The target was a FIVAR domain-containing protein from Staphylococcus aureus, possibly represented here by a single domain.

Target sequence: KAQVTSAGRVSAANGVEHTATELNTAMTALKRAIADKAETKASGNYVNVDANKRQAYDEKVTAAENIVSGTPTPTLTPSDVTNAETQVTNAKTQLNGNHNLEVAKQ

Its site comprised a helical face running from Gly8 to Lys31, with the charged Arg9 and Glu17 beside the nonpolar Ala13, Val16, Ala20, Leu23 and Met27, and a neighbouring helix end and loop spanning Ile67 to Leu76. A 67-residue minibinder met this surface through its second and third helices and the loop between them.

Starting binder: SEEEADALIEERVAELMPDYSEEDQERAERAARLVVEGFGPDNPNAETFIQQFVLLFREELEQAAAN

The predicted pose of the binder on its target:
């Protein structure tokens, strides 16, 4: 029977289809993570943050935009896409410019 | 467009997997469609995404068959 003689191939096909699902989910999350770029860059937390943290956010967003566009070549590994999303989110969390402003008032 | 991406997917699967069963080809098409939905069907690199993913699918099937 075809299914018995091709069990390894069916397992491989299922695995790649799962990868496609993971990639779809990861890309959607990455696009969502960078969707608020303009709002973030207008915020006090971005404007008043230390220059190195602002630069880190800018760099991670640019890397994410390249992944979304497939530039220079497509990223087809879900973990790489998820890692890029995490790096954007972590860099965004480091934008503490409102704290800097509060300290400066003192 | 979605219609253009679907046609391209079918074309690439037929071109790259002609000796594979209809079931394998349908699975490759379904998986490629998920990838295109994630990146966006109007992505200017959609053809490259589709081709590289179909090649990945084919390679995984060939590796499983060799084992």
């Amino acid at each position: 029977k075809a299914q018995v003689t091709s069990a390894g191939r069916v397992s491989a096909a299922n695995g790649v289809e799962h990868t496609a699902t993971e990639l779809n989910t990861a890309m959607t999350a990455l696009k969502r993570a960078i969707a608020d770029k303009a709002e973030t860059k207008a915020s006090g937390n971005y404007v008043n943050v230390d220059a190195n943290k602002r630069q880190a956010y800018d760099e991670k967003v640019t890397a994410a935009e390249n992944i979304v566009s497939g530039t220079p070549t497509p990223t087809l590994t879900p973990s790489d896409v998820t890692n890029a999303e995490t790096q954007v989110t972590n860099a965004k969390t480091q934008l503490n410019g409102n704290h800097n402003l509060e300290v400066a008032k003192q | 467009s979605e219609e253009e991406a679907d046609a391209l997917i079918e074309e690439r699967v037929a071109e790259l997997m002609p000796d594979y069963s209809e079931e394998d080809q349908e699975r490759a098409e379904r998986a490629a469609r998920l990838v295109v939905e994630g990146f966006g069907p109007d992505n200017p690199n959609a053809e490259t995404f589709i081709q590289q993913f179909v090649l990945l699918f084919r390679e995984e099937l060939e590796q499983a068959a060799a084992n």

All structures and binding outcomes were predicted by computer, and none was measured. Each round made substitutions in the template, the best binder so far, and was compared with it.

Round 1 introduced Ala31Leu, Phe39Tyr, Phe49Tyr and Leu61Tyr, and computed binding went up. In the second helix, Leu31 reached target Val16 and Ala20 as well as Glu17, while Tyr39 kept its packing on target Leu23 and Met27, added Leu76 and hydrogen-bonded to the Thr75 backbone. In the third, Tyr49 retained only target Pro74, and Tyr61 shifted from target Arg9 to Ala12, keeping Ala13. Fuller packing and the new hydrogen bond may have helped, though no substitution was isolated. All were carried forward.

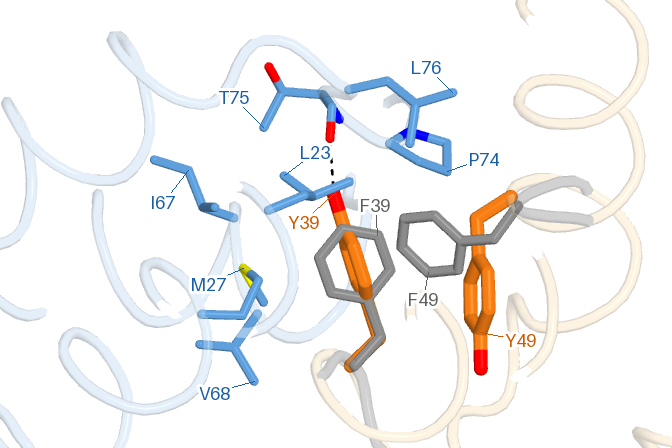
Phe39Tyr and Phe49Tyr near target Leu23, Met27, Pro74 and Thr75, with old side chains gray, new ones orange and target residues blue. In every panel, a dashed line is a polar contact in that particular model; a bond that most other predictions lack is treated as absent in the text.

Round 2 combined Tyr39Trp, Tyr49Trp, Gln52Asp and Phe57Leu, and computed binding fell sharply. Trp39, lacking a hydroxyl, lost the bond to target Thr75 and the packing on Leu23 and Leu76. Trp49 spread over more of the target loop, Asp52 put a charge against nonpolar target Leu76, and Leu57 stayed on target Val16. The changes at 39 and 52 were plausible costs, and the template was kept.

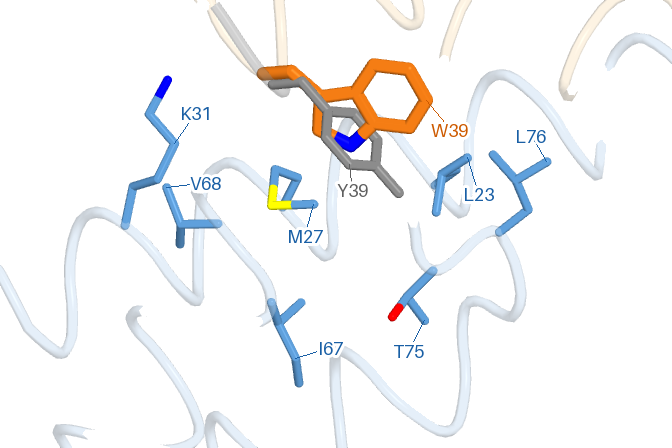
Tyr39Trp near target Leu23, Met27, Thr75 and Leu76.

With Asn45Lys and Tyr61Leu in round 3, computed binding was essentially unchanged. In the binder's loop, Lys45 traded a backbone hydrogen bond at target Ser69 for one at Pro72, kept the one at Gly70 and packed on Pro74. Leu61 gave up target Ala12 and Ala13. Gains and losses may have cancelled, and neither substitution was retained.

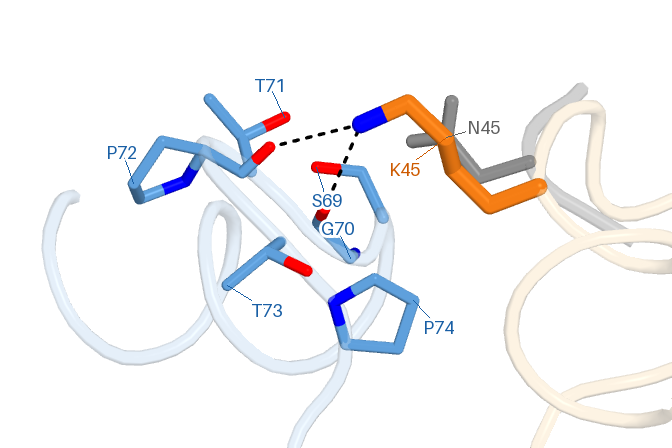
Asn45Lys beside the target segment from Ser69 to Pro74.

Round 4 tested Arg30Met, Leu31Glu, Leu34Phe and Glu37Leu, which lowered computed binding greatly. No reliable pose emerged, so the new contacts were unknown. The set removed the side chains that had paired with target Glu17 and hydrogen-bonded to target Asn24, and enlarged a residue resting on target Ala20. Glu31 might also have been repelled by target Glu17. The set was discarded.

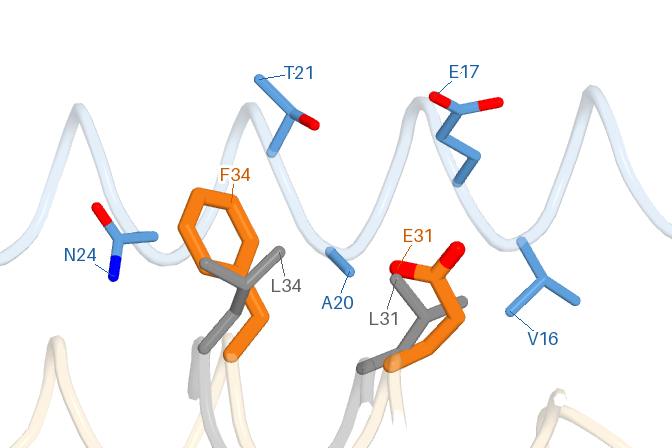
Leu31Glu and Leu34Phe with target Val16, Glu17, Ala20 and Asn24.

Leu31Ile, alone in round 5, brought computed binding down. Ile31 still touched target Val16 and Glu17 but missed Ala20, and binder Glu23 lost its salt bridge to target Arg9, although binder Arg27 gained one to Glu17. Branching next to the backbone probably suited this spot less well than leucine's shape, and Leu31 stayed.

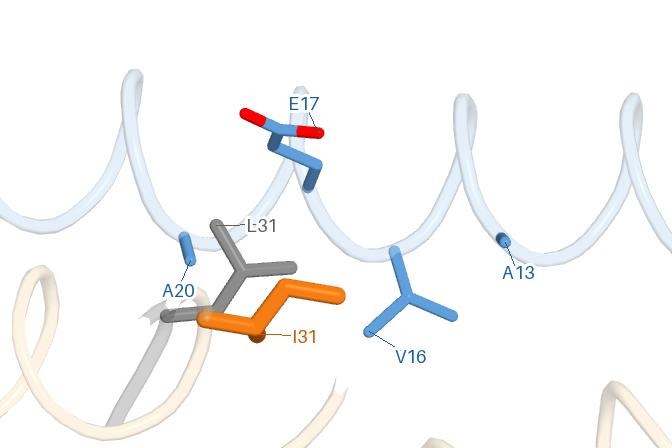
Leu31Ile against target Val16, Glu17 and Ala20.

In round 6, Leu31Arg, Gly38Gln, Leu56Phe and Ala65Ser produced a steep drop in computed binding. The complex could not be placed with confidence. Arginine replaced a leucine packed on target Val16 and Ala20, glutamine added bulk near target Lys31, and the other substitutions altered residues that had rested on target Leu76 and Val4. Their effects could not be separated, and none was kept.

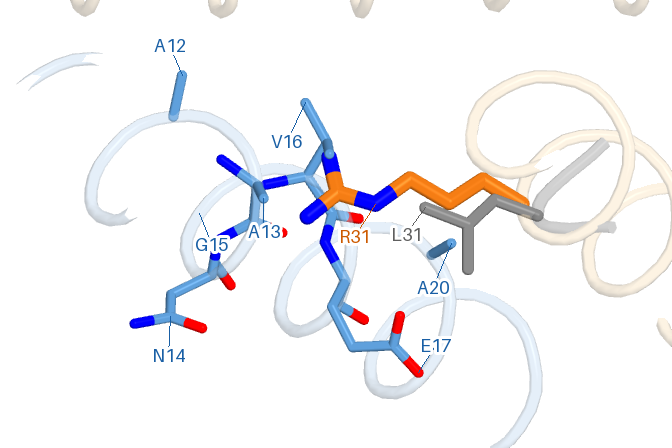
Leu31Arg, laid onto the template's pose, near target Val16, Glu17 and Ala20.

Round 7 paired Glu37Ala with Tyr49Ile, and computed binding rose. Ala37 lost the hydrogen bond to target Asn24 and made only glancing contact, while Ile49 packed on target Pro74 as tyrosine had. The contacts did not explain the gain, but suggested that neither that bond nor an aromatic ring at 49 was essential. This variant became the template.

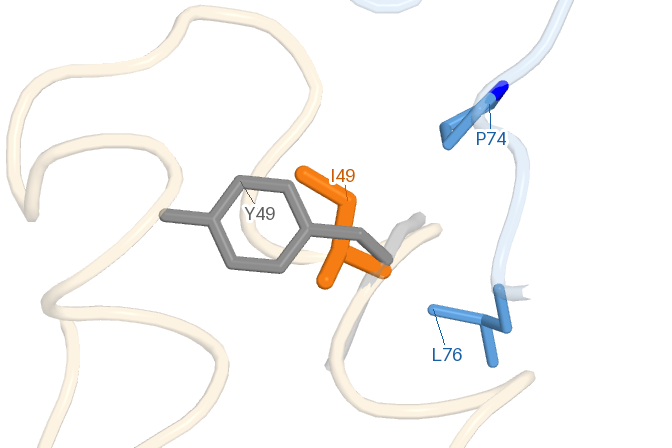
Tyr49Ile beside target Pro74 and Leu76.

Gly38Ala and Phe53Gln followed in round 8, and computed binding went far down. Ala38 kept the backbone hydrogen bond to target Lys31 and brought a methyl group against Asn24 and Met27. Gln53 only brushed target Ala20, where phenylalanine had packed. Crowding at one position and lost nonpolar contact at the other could both have contributed. The template stood.

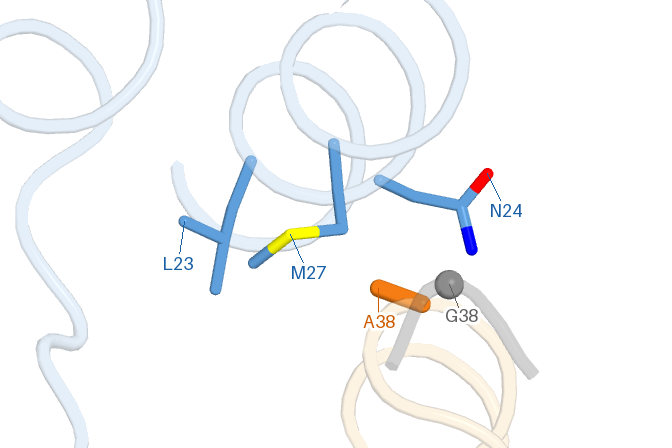
Gly38Ala facing target Leu23, Asn24 and Met27.

Round 9 brought Tyr39Arg and Tyr61Asn, with a large decrease in computed binding. Arg39 hydrogen-bonded to the backbone of target Ile67, Val68 and Thr75 but left Leu23, and Asn61 lost the packing on target Ala12 and Ala13. The extra hydrogen bonds apparently did not compensate for exchanging two rings for polar groups, and both tyrosines were kept.

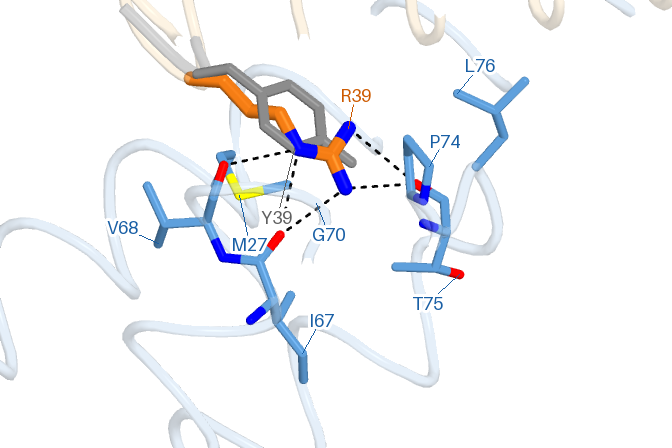
Tyr39Arg among target Met27, Ile67, Val68 and Thr75.

After Glu23Asp and Arg30Met in round 10, computed binding declined. The shorter Asp23 no longer reached target Arg9, and the uncharged Met30 could not pair with target Glu17. Losing both salt bridges was the likely cause, though their shares were unresolved. The template was unchanged.

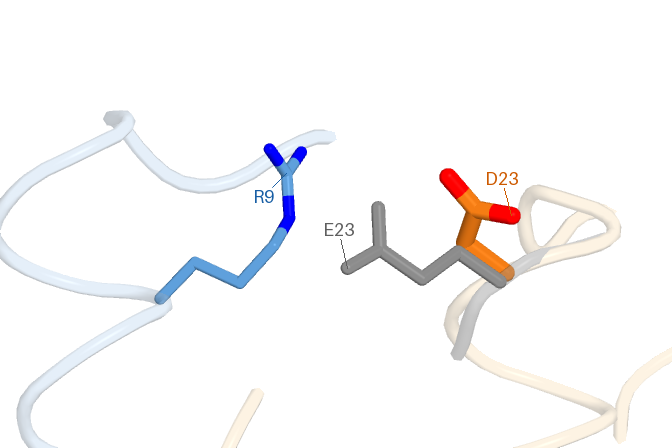
Glu23Asp near target Arg9.

Round 11 made the single substitution Gln52Met, and computed binding increased. Glutamine had packed on target Leu76, whereas methionine covered both Pro74 and Leu76, and binder Phe53 now reached Leu76 too. A flexible nonpolar side chain seemed to match this hydrophobic part of the loop better than an amide. Met52 entered the template.

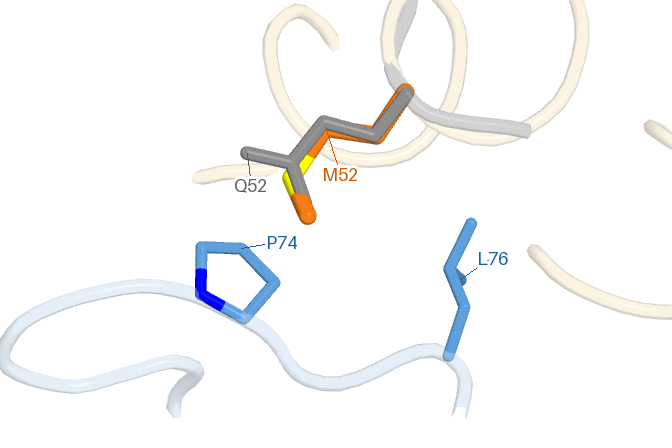
Gln52Met against target Pro74 and Leu76.

Phe53Gln on its own, in round 12, reduced computed binding. The ring had packed on target Ala20 and Leu76, which glutamine merely grazed, so the position appeared to need nonpolar bulk. The loss was smaller than in round 8, hinting that Ala38 had carried its own cost, although the templates differed. Phe53 was retained.

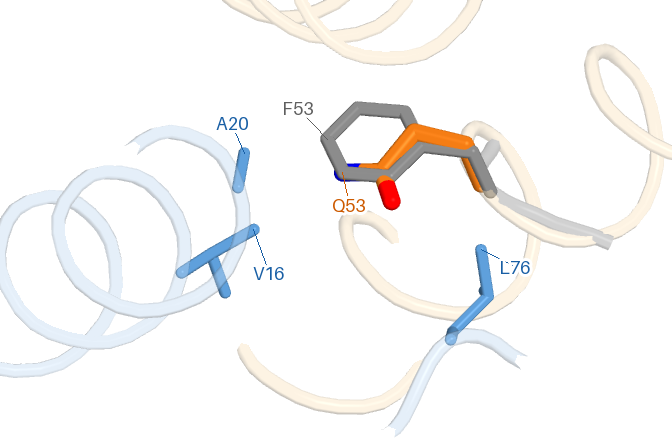
Phe53Gln near target Val16, Ala20 and Leu76.

Round 13 combined Gly38Ser, Tyr39Leu, Asn43Ser and Ile49Val, and computed binding dropped heavily. No dependable pose was obtained. The set added a side chain at 38, removed the hydroxyl that had bonded to target Thr75, and shortened the residues contacting target Val68 and Pro74. Any of these could have mattered, and none was adopted.

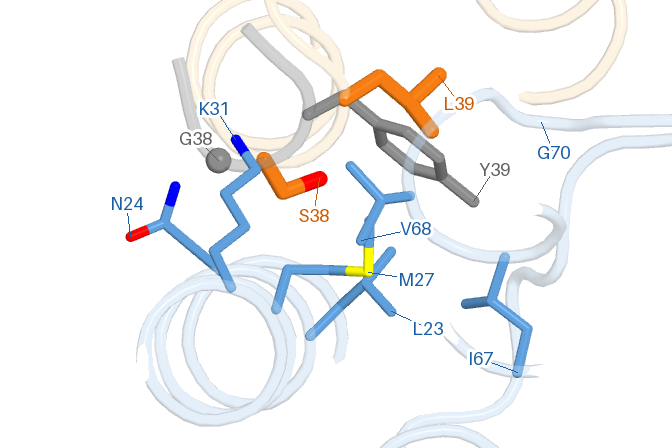
Tyr39Leu and Gly38Ser near target Leu23, Met27, Lys31 and Val68.

Computed binding went down with Leu56Val in round 14. Valine still touched target Leu76, but binder Phe53 shifted from Leu76 to Val16. The shorter side chain may have loosened the nonpolar cluster around target Leu76, so leucine remained.

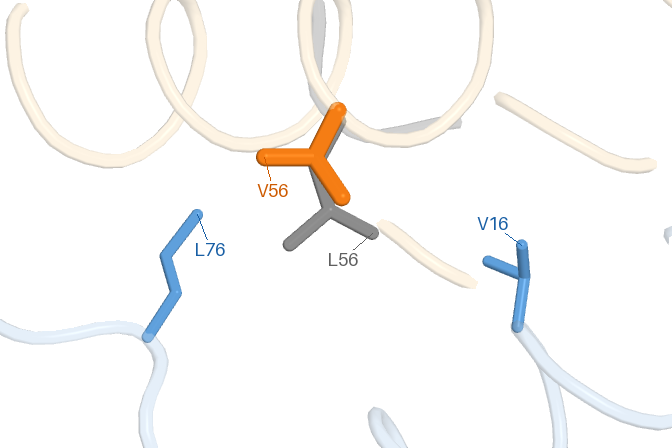
Leu56Val with target Val16 and Leu76.

Round 15 tested Leu31Val, and computed binding fell a long way. Like isoleucine, valine kept target Val16 and Glu17 but missed Ala20. Binder Leu34 also lost its packing on target Thr21 and Asn24, and binder Arg27 lost target Ala13. A residue both branched at the backbone and shorter seemed to disturb the seating of the second helix. The template kept Leu31.

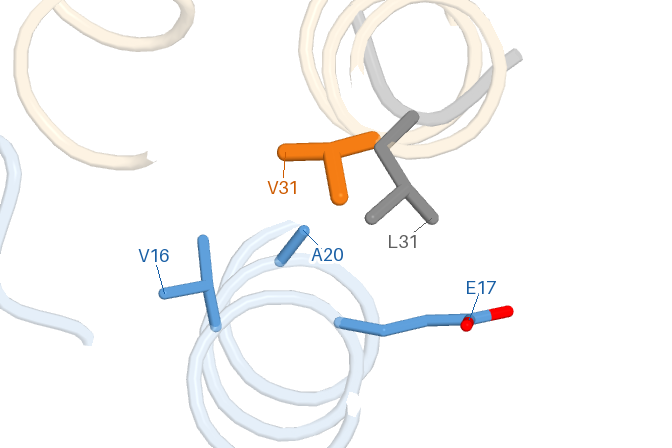
Leu31Val against target Val16, Glu17 and Ala20.

Leu34Ile and Asn67Gln, in round 16, left computed binding about level. Ile34 reproduced leucine's packing on target Ala20, Thr21 and Asn24 and its backbone hydrogen bond to Asn24. The binder's terminal residue 67 made no lasting contact in either form. Neither substitution was carried forward.

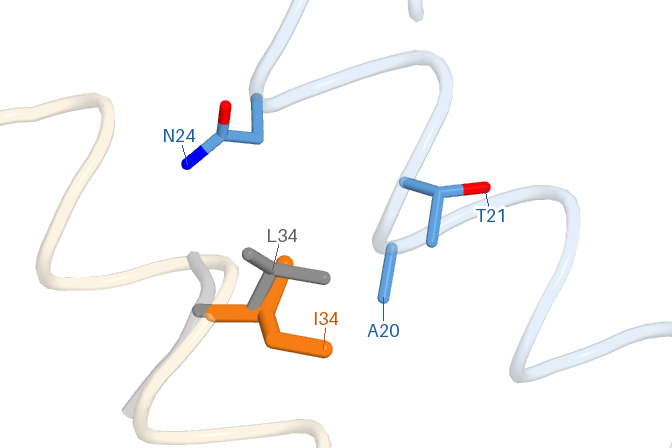
Leu34Ile against target Ala20, Thr21 and Asn24.

In round 17, Gly38Thr alone sent computed binding steeply down. Threonine packed on target Leu23, Asn24 and Met27 and hydrogen-bonded to Asn24, but binder Leu31 lost target Ala20, and binder Leu34 lost target Thr21 and its backbone bond to Asn24. The added side chain probably wedged the helices apart, consistent with the large losses in every variant that replaced this glycine. Gly38 stayed.

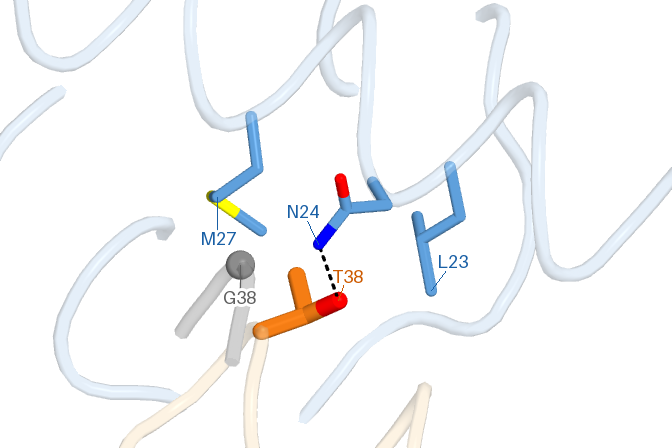
Gly38Thr facing target Leu23, Asn24 and Met27.

Round 18 joined Leu34Ile with Gln51Arg, and computed binding held roughly steady. Ile34 kept target Ala20 and Asn24 but not Thr21, and residue 51 had no stable target contact before or after. Binder Leu31 also lost target Ala20, so that contact alone probably did not explain the earlier declines. The template was not replaced.

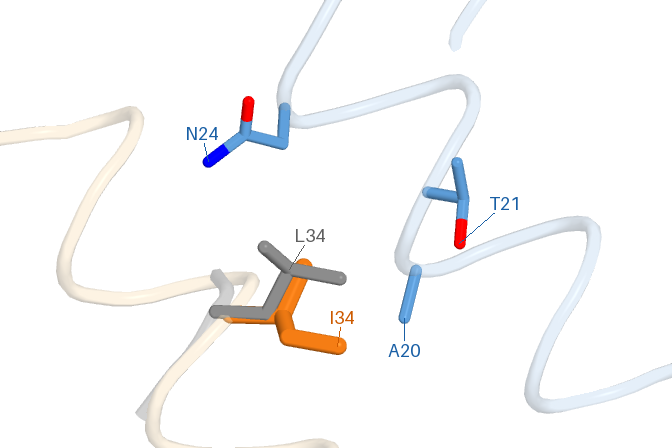
Leu34Ile with target Ala20, Thr21 and Asn24.

The best design overall was that of round 11, carrying Ala31Leu, Glu37Ala, Phe39Tyr, Phe49Ile, Gln52Met and Leu61Tyr. Its computed binding was far above that of the starting binder, and its interface was predicted with confidence.

Final binder: SEEEADALIEERVAELMPDYSEEDQERAERLARLVVAGYGPDNPNAETIIQMFVLLFREEYEQAAAN

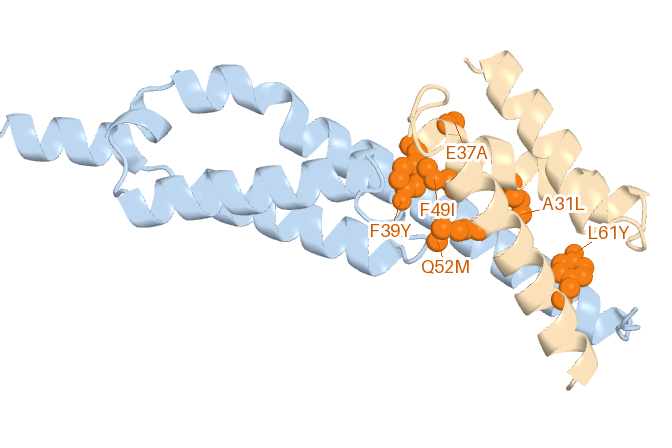
The whole final complex, with the target pale blue, the binder pale orange and side chains that differ from the start as orange spheres.

Overall, the predictions favored close nonpolar packing flanked by complementary charges. Single substitutions supported leucine at binder position 31 against target Val16, Glu17 and Ala20, and glycine at 38, where the helices came close. They also supported Met52, Phe53 and Leu56 as a hydrophobic cluster around target Leu76, extending to Pro74 and Ala20.

Evidence from combined substitutions was less direct. It favored binder Tyr39, packing on target Met27 and bonding to the Thr75 backbone, and charged residues at 23 and 30 long enough to reach target Arg9 and Glu17. Position 34 accepted leucine or isoleucine, isoleucine sufficed at 49, and the larger nonpolar residues tried at 61 were compatible with the site. The predictions argued against a side chain at 38, valine or isoleucine at 31, shortening at 56 and polar groups in the hydrophobic cluster. Added contacts did not raise computed binding when they displaced existing packing.